The binder covered a stretch of strands and adjoining loops on a GNAT-family acetyltransferase from Bacillales, where many glutamates lay beside a small hydrophobic patch. It was a 125-residue nanobody that made its contacts through CDR2 and CDR3.

Target sequence: MEFEFTKLEDEEFAFRNMKDDEVLAEISWTMLGDVMAVEHTFVSPTLRGQGVAKKLLDRAADYAREHDYKMEPICSYVVTAFERYDEYKDIKA

Starting nanobody: QVQLVETGGGLVQAGGSLRLSCAASGRTFSDLIIAWFRQAPGTEREFVALILNTGFIYYADSVKGRFVISRDNDKNMAYLQMNSLKSEDTAIYYCGAVGPSEVIRVLSPRSYKYWGQGTQVTVSS

Computed backbone of the complex, before any changes:
């Protein structure tokens, strides 16, 4: 599954999976200096059961590592994932 | 559901200090993201500082090193200590709040659901 990097507004960015102009999956954040404040995670019901939320988070985490950013979780999915998985400790703000 | 009241504004000479307070009532304060915005005549509201419900703090470049945001969850208060004030800091200062499940663009005033009426800060030269 591929995610498109998109600039949404000043300082806000997302990774998205799209079909016919419809957003099927998204993780979005606002840049606070060198910190990604992760505000929103969405997965369409049509994509449930495929681990898409984890795939979105992993793509955002790789992006953070590529740019030497840290991530501050705001949305509940990322808060829970950072508590559950050890693999994000290197990028936790 | 949440009411916010700003206090502490006034007239101060350049180089001086003021401390703004934001008192919250209603919903549990500790759940909220709190931000300060300011508005000078003829301009839009400008981001000043935020403090997340987790305690993470971020400042606009124009105030970094001079302003300090803090919160006291036991008293349902947020504060903005403003030091080394300049004439360009003259504005109405607003306290805004939003829950973390409701925020999308944390730097945008449009993301904030609850606002006080503002407090005037005037910095004379």

Residues are numbered sequentially along each chain, not by an antibody scheme. All structures were computed, and each binding change reflects how a structure prediction model rated the interface, with nothing measured. Every mutation was made in the nanobody, and each mutant was built on and compared with the running best, initially the starting design.

## Mutant 1: V106S

On this prediction, V106S would make binding weaker. Val106 in CDR3 had rested against target Thr30 and Leu32, with its backbone hydrogen-bonded to Glu39. Serine kept that bond and added another to Glu39, but lost the packing. Although nanobody Leu50 now reached Leu32, the new contacts apparently did not make up for valine's nonpolar fit.

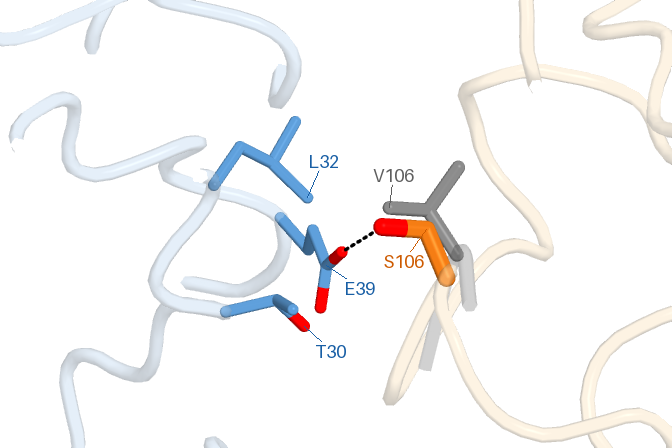
V106S beside Thr30, Leu32 and Glu39, with the old side chain in gray, the new one in orange and target residues in blue. Only one of the repeated predictions is pictured each time, with dashes for its possible hydrogen bonds; the discussion ignores those that don't recur across predictions.

## Mutant 2: V106Y

The model said V106Y greatly weakened the interface. It could not place this mutant with confidence, so the new contacts were unknown. A tyrosine ring may have been too large for valine's space against target Thr30 and Leu32.

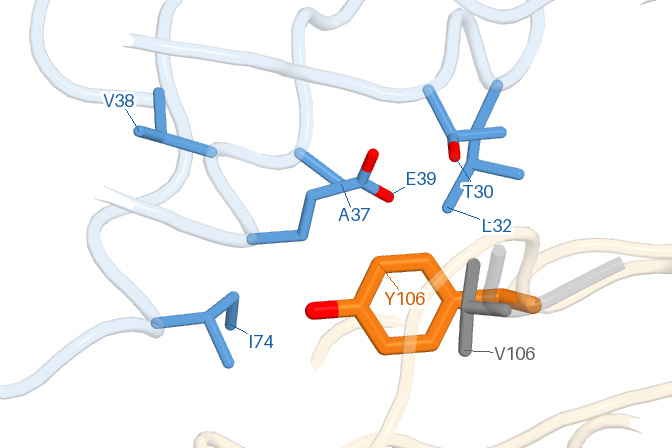
V106Y with nearby target residues, including Thr30, Leu32 and Glu39.

## Mutant 3: F56D

F56D probably impaired binding severely, going by the prediction. Phe56 in CDR2 had lain against target Leu32, Val35 and Glu72, and the mutant had no reliable docked position. Aspartate plausibly failed to cover the hydrophobic residues while bringing a negative charge near Glu72.

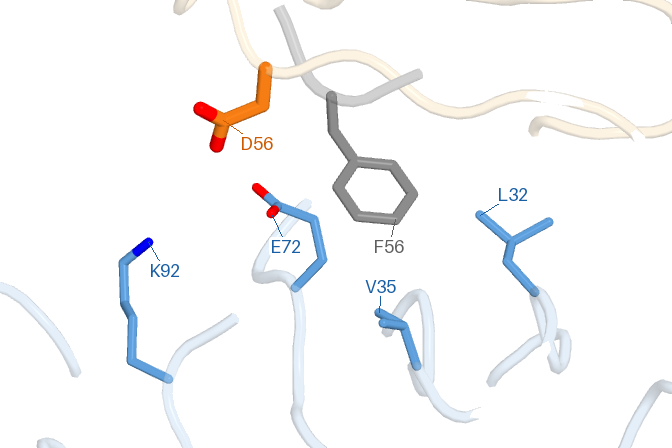
F56D with target Leu32, Val35, Glu72 and Lys92.

## Mutant 4: Y58D

As predicted here, Y58D would make binding far weaker. Tyr58 in CDR2 had packed against target Leu32 and Gly33 and hydrogen-bonded to the Gly33 backbone. Aspartate touched only Leu32, suggesting that the reach to Gly33 mattered.

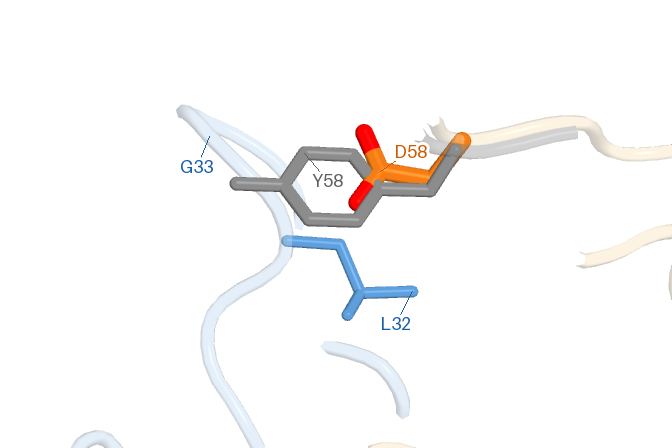
Y58D beside target Leu32 and Gly33.

## Mutant 5: Y58I

The model indicated that Y58I sharply weakened the interface. The mutant's placement was too uncertain to read contacts from. Isoleucine is hydrophobic, but it lacks the flat ring and hydroxyl that presumably suited tyrosine to target Leu32 and Gly33.

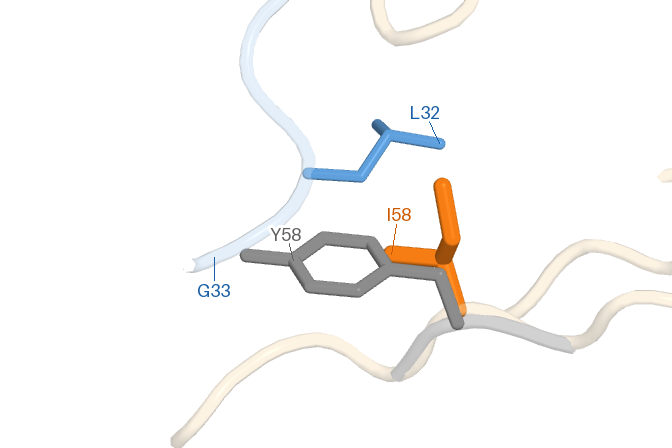
Y58I laid onto the earlier design's pose, with target Leu32 and Gly33.

## Mutant 6: I104R

I104R probably improved binding, according to the model. Ile104 in CDR3 had only grazed target Glu12 and Glu39. Arginine formed salt bridges with Glu12 and Glu26 and lay against His40, while nanobody Leu52 lost contact with Glu72. A long, positive side chain seemed well matched to this acidic area, and I104R became the running best.

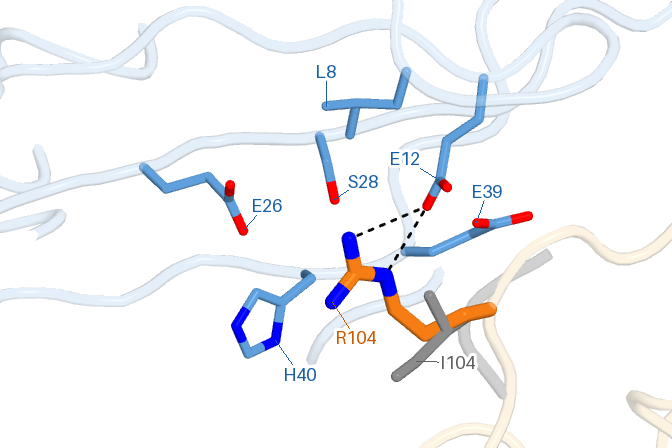
I104R among target residues including Glu12, Glu26, Glu39 and His40.

## Mutant 7: R104V

On this prediction, R104V would make binding weaker. Valine gave up arginine's salt bridges and His40 contact, merely brushing target Glu12, Thr30 and Glu39. Nanobody Leu52 regained Glu72, but Arg105 lost a backbone hydrogen bond it had been making to Glu39. Valine was likely too short and nonpolar to engage the glutamates.

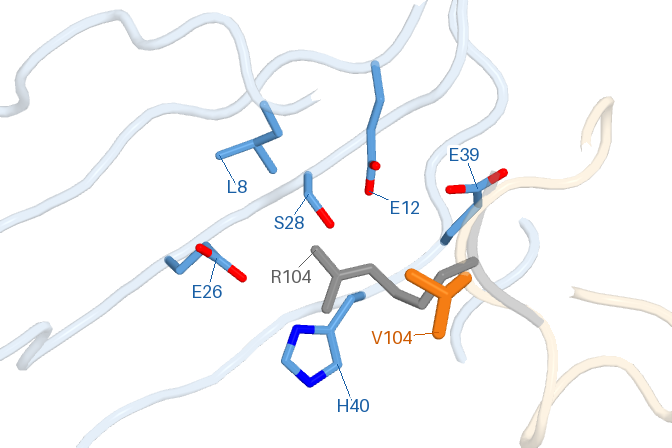
R104V with target residues including Glu12, Glu26, Glu39 and His40.

## Mutant 8: R104Q

The model said R104Q weakened the interface. Glutamine made only glancing contact with target Glu39 and His40, and the salt bridges to Glu12 and Glu26 disappeared, although nanobody Leu52 again met Glu72. Polarity without arginine's charge and reach appeared insufficient.

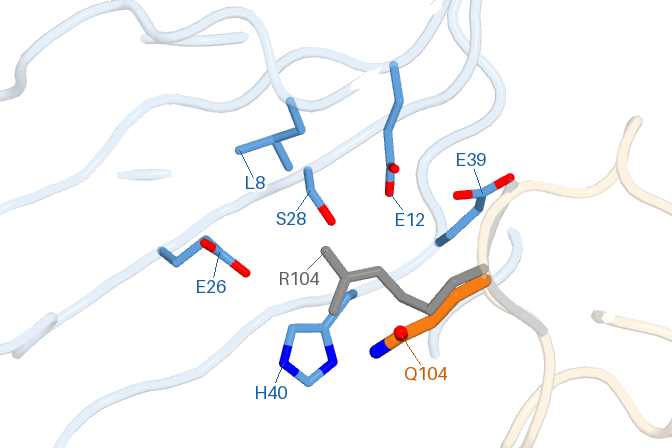
R104Q near target Glu12, Glu26, Glu39 and His40.

## Mutant 9: F56Y

F56Y probably made little difference to predicted binding. Tyrosine covered target Leu32, Val35 and Glu72 as phenylalanine had, though nanobody Val106 slipped off Leu32. The ring seemed to do the work, with the hydroxyl finding no partner. The running best kept Phe56.

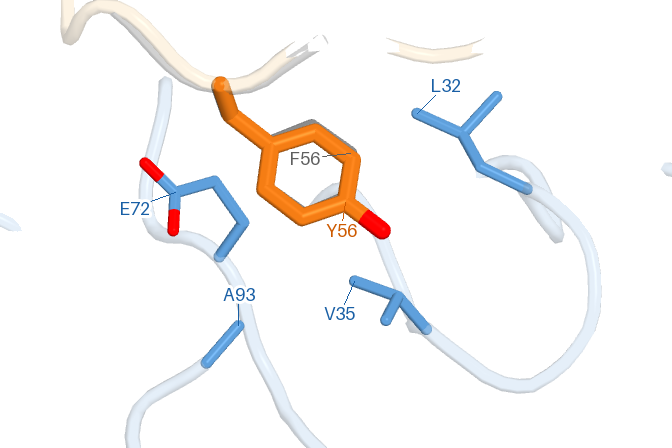
F56Y with target Leu32, Val35, Glu72 and Ala93.

## Mutant 10: L52Y

By this prediction, L52Y would leave binding about the same. Leu52 in CDR2 had packed against target Ile74. Tyrosine kept that contact, added Leu32 and Ala37, and hydrogen-bonded to Glu39. However, nanobody Tyr58 lost its packing on Gly33, and Val106 its backbone bond to Glu39. Gains and losses may have cancelled, and Leu52 stayed.

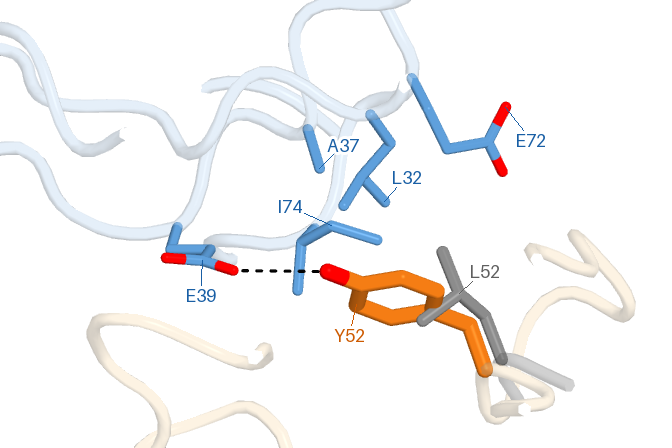
L52Y with target Leu32, Ala37, Glu39, Glu72 and Ile74.

## Mutant 11: Y58R

The model suggested that Y58R weakened the interface drastically. Arginine packed against target Leu32 and hydrogen-bonded to its backbone, but tyrosine's contacts with Gly33 were gone, and nanobody Phe56 came off Leu32. A flexible hydrogen-bond donor apparently could not replace the ring.

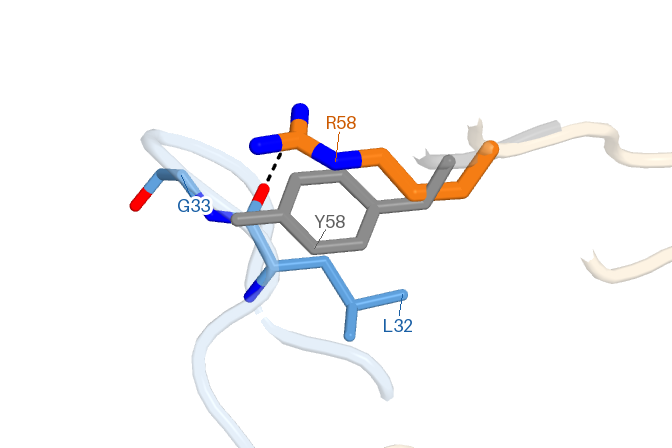
Y58R beside target Leu32 and Gly33.

## Mutant 12: Y58L

Y58L probably impaired binding badly, as modelled. Leucine touched target Leu32 but not Gly33. Nanobody Phe56 also lost Leu32, and Val106 lost Thr30. Every replacement for Tyr58 had now fared far worse, which suggested that its ring and its bond to Gly33 helped seat the nanobody, though these mutants did not separate the two roles.

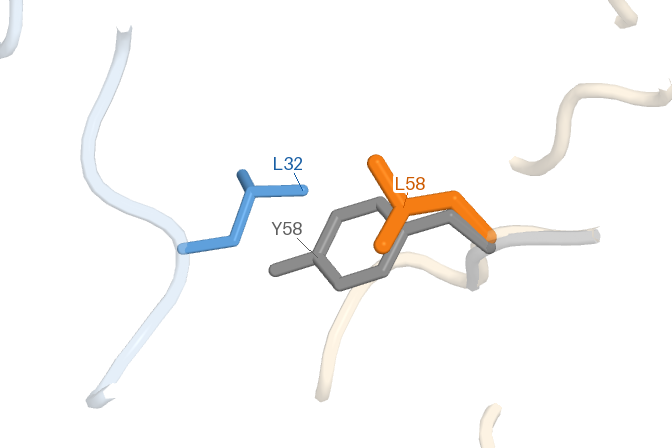
Y58L with target Leu32, the old binder laid onto the new pose.

## Mutant 13: R104G

On this prediction, R104G would make binding weaker. Glycine scarcely met target Glu39 and lost the contacts with Glu12, Glu26 and His40. Other nanobody residues adjusted: Arg105 traded its backbone bond to Glu39 for a bond to the Asp10 backbone, Val106 packed on Glu39, Leu52 regained Glu72, and Tyr58 stopped packing on Gly33. These shifts apparently did not offset the missing salt bridges.

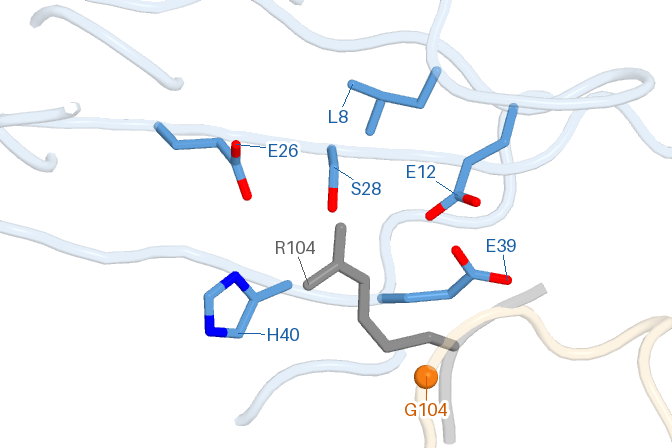
R104G with target residues including Glu12, Glu26, Glu39 and His40.

## Mutant 14: R105N

The model said R105N strengthened the interface. Arg105 in CDR3 had packed against target Glu9 and Glu12 and formed a salt bridge with Glu9. Asparagine hydrogen-bonded to Glu9 instead, keeping the Glu12 packing and the backbone bond to Glu39. Nanobody Leu52 regained Glu72, and Leu107 reached Glu11. The smaller residue may have let the loop settle better, though the contacts did not establish this. R105N joined I104R in the running best.

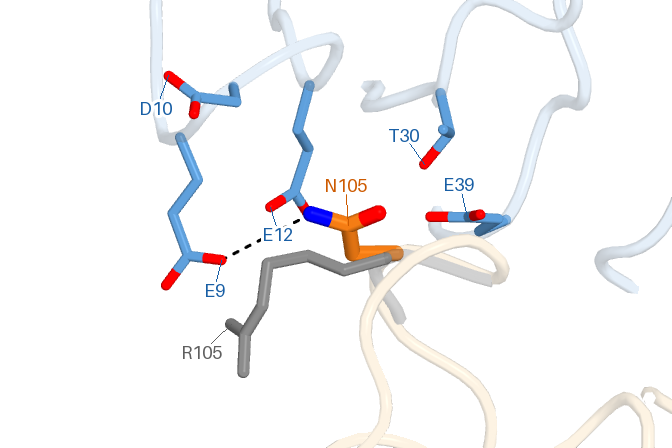
R105N with target Glu9, Asp10, Glu12, Thr30 and Glu39.

## Mutant 15: R104P

R104P probably impaired binding heavily, on the model's estimate. In the running best, Arg104 had paired with target Glu26 and lain against His40, whereas proline only skimmed Glu12, Thr30 and Glu39. Beyond removing the charge, proline may have constrained the CDR3 backbone, which would explain the steep drop.

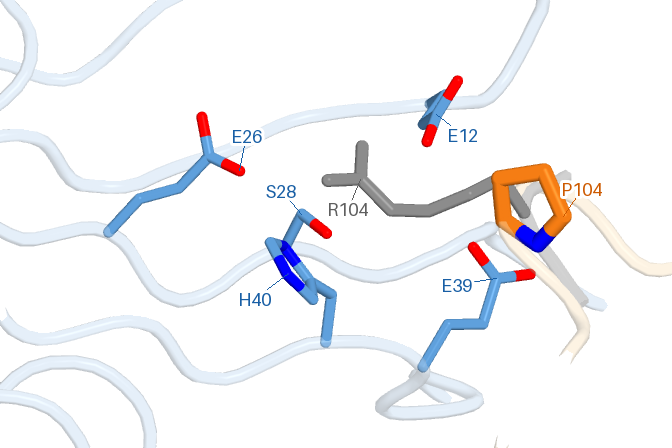
R104P with target Glu12, Glu26, Ser28, Glu39 and His40.

## Mutant 16: T28G

As computed, T28G would make binding essentially no different. Neither threonine nor glycine at this CDR1 position made lasting contact with the target, so there seemed to be little to gain or lose. Thr28 was retained.

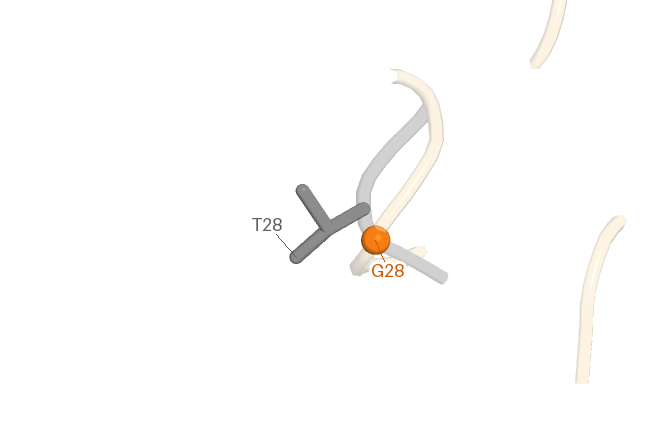
T28G, with no target residue close enough to be drawn.

## Mutant 17: N53P

The model said N53P left the interface about as strong as before. Position 53 lay between contacting residues in CDR2, but neither asparagine nor proline consistently touched the target. The loop apparently tolerated proline, but the mutation was not carried forward.

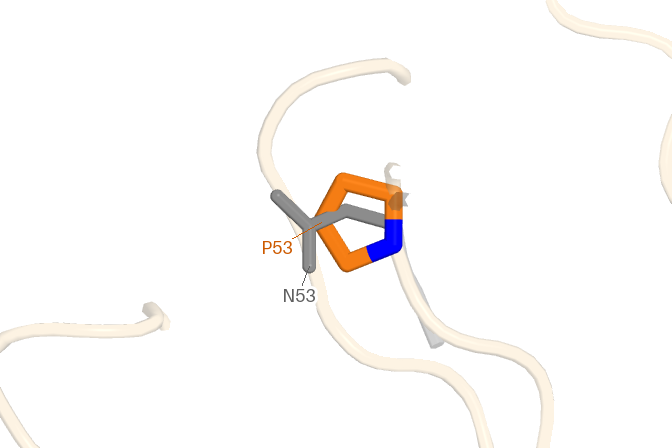
N53P, with no target residue near enough to be shown.

## Mutant 18: T54S

T54S probably improved binding, according to the prediction. Thr54 in CDR2 had hydrogen-bonded to target Glu72, and serine did the same without the methyl group. The contacts did not explain the gain. T54S was added to the running best.

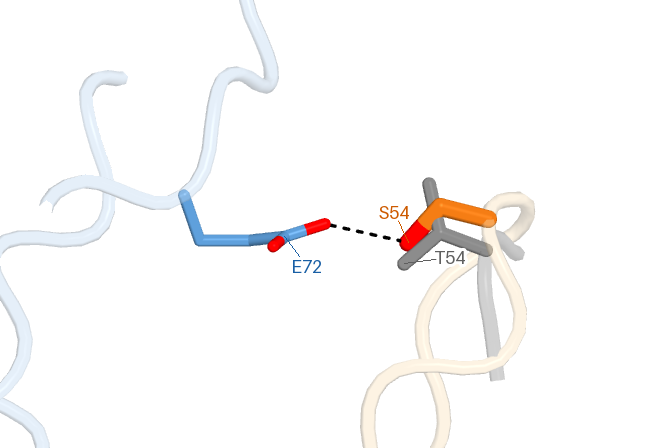
T54S beside target Glu72.

## The final design and the target's preferences

The best design overall carried T54S+I104R+R105N. Its interface was modelled with confidence, and it was predicted to bind far better than the starting nanobody.

Final nanobody: QVQLVETGGGLVQAGGSLRLSCAASGRTFSDLIIAWFRQAPGTEREFVALILNSGFIYYADSVKGRFVISRDNDKNMAYLQMNSLKSEDTAIYYCGAVGPSEVRNVLSPRSYKYWGQGTQVTVSS

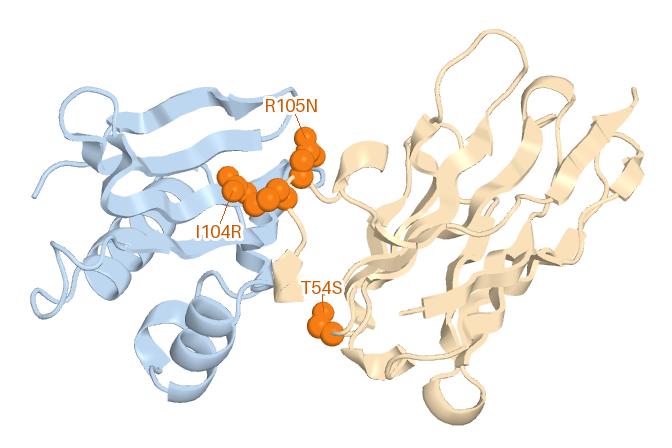
The whole final complex, with the target in pale blue, the binder in pale orange and side chains that differ from the start as orange spheres.

The predictions favored nonpolar cover around target Leu32, which nanobody Leu50, Phe56, Tyr58, Val106 and Leu107 all touched in the final model. Position 58 needed tyrosine among the residues tried, probably to span Leu32 and Gly33 and bond to the Gly33 backbone. Position 56 took either phenylalanine or tyrosine, and position 106 did best with compact, hydrophobic valine. Beside target Ile74, position 52 accepted leucine or tyrosine.

For the acidic surface, the predictions favored specific partners over positive charge everywhere. Position 104 preferred arginine, which reached target Glu12, Glu26 and His40. Position 105 did better with neutral asparagine bonded to Glu9, which also paired with nanobody Arg110 in the final model. Serine suited position 54 opposite Glu72, and the backbone at 105 and 106 bonded to Glu39. The mutations at 28 and 53 offered nothing.

On these predictions, the changes to avoid were replacing Tyr58, putting aspartate at 56, using serine or a bulky ring at 106, and exchanging Arg104 for an uncharged residue, especially proline.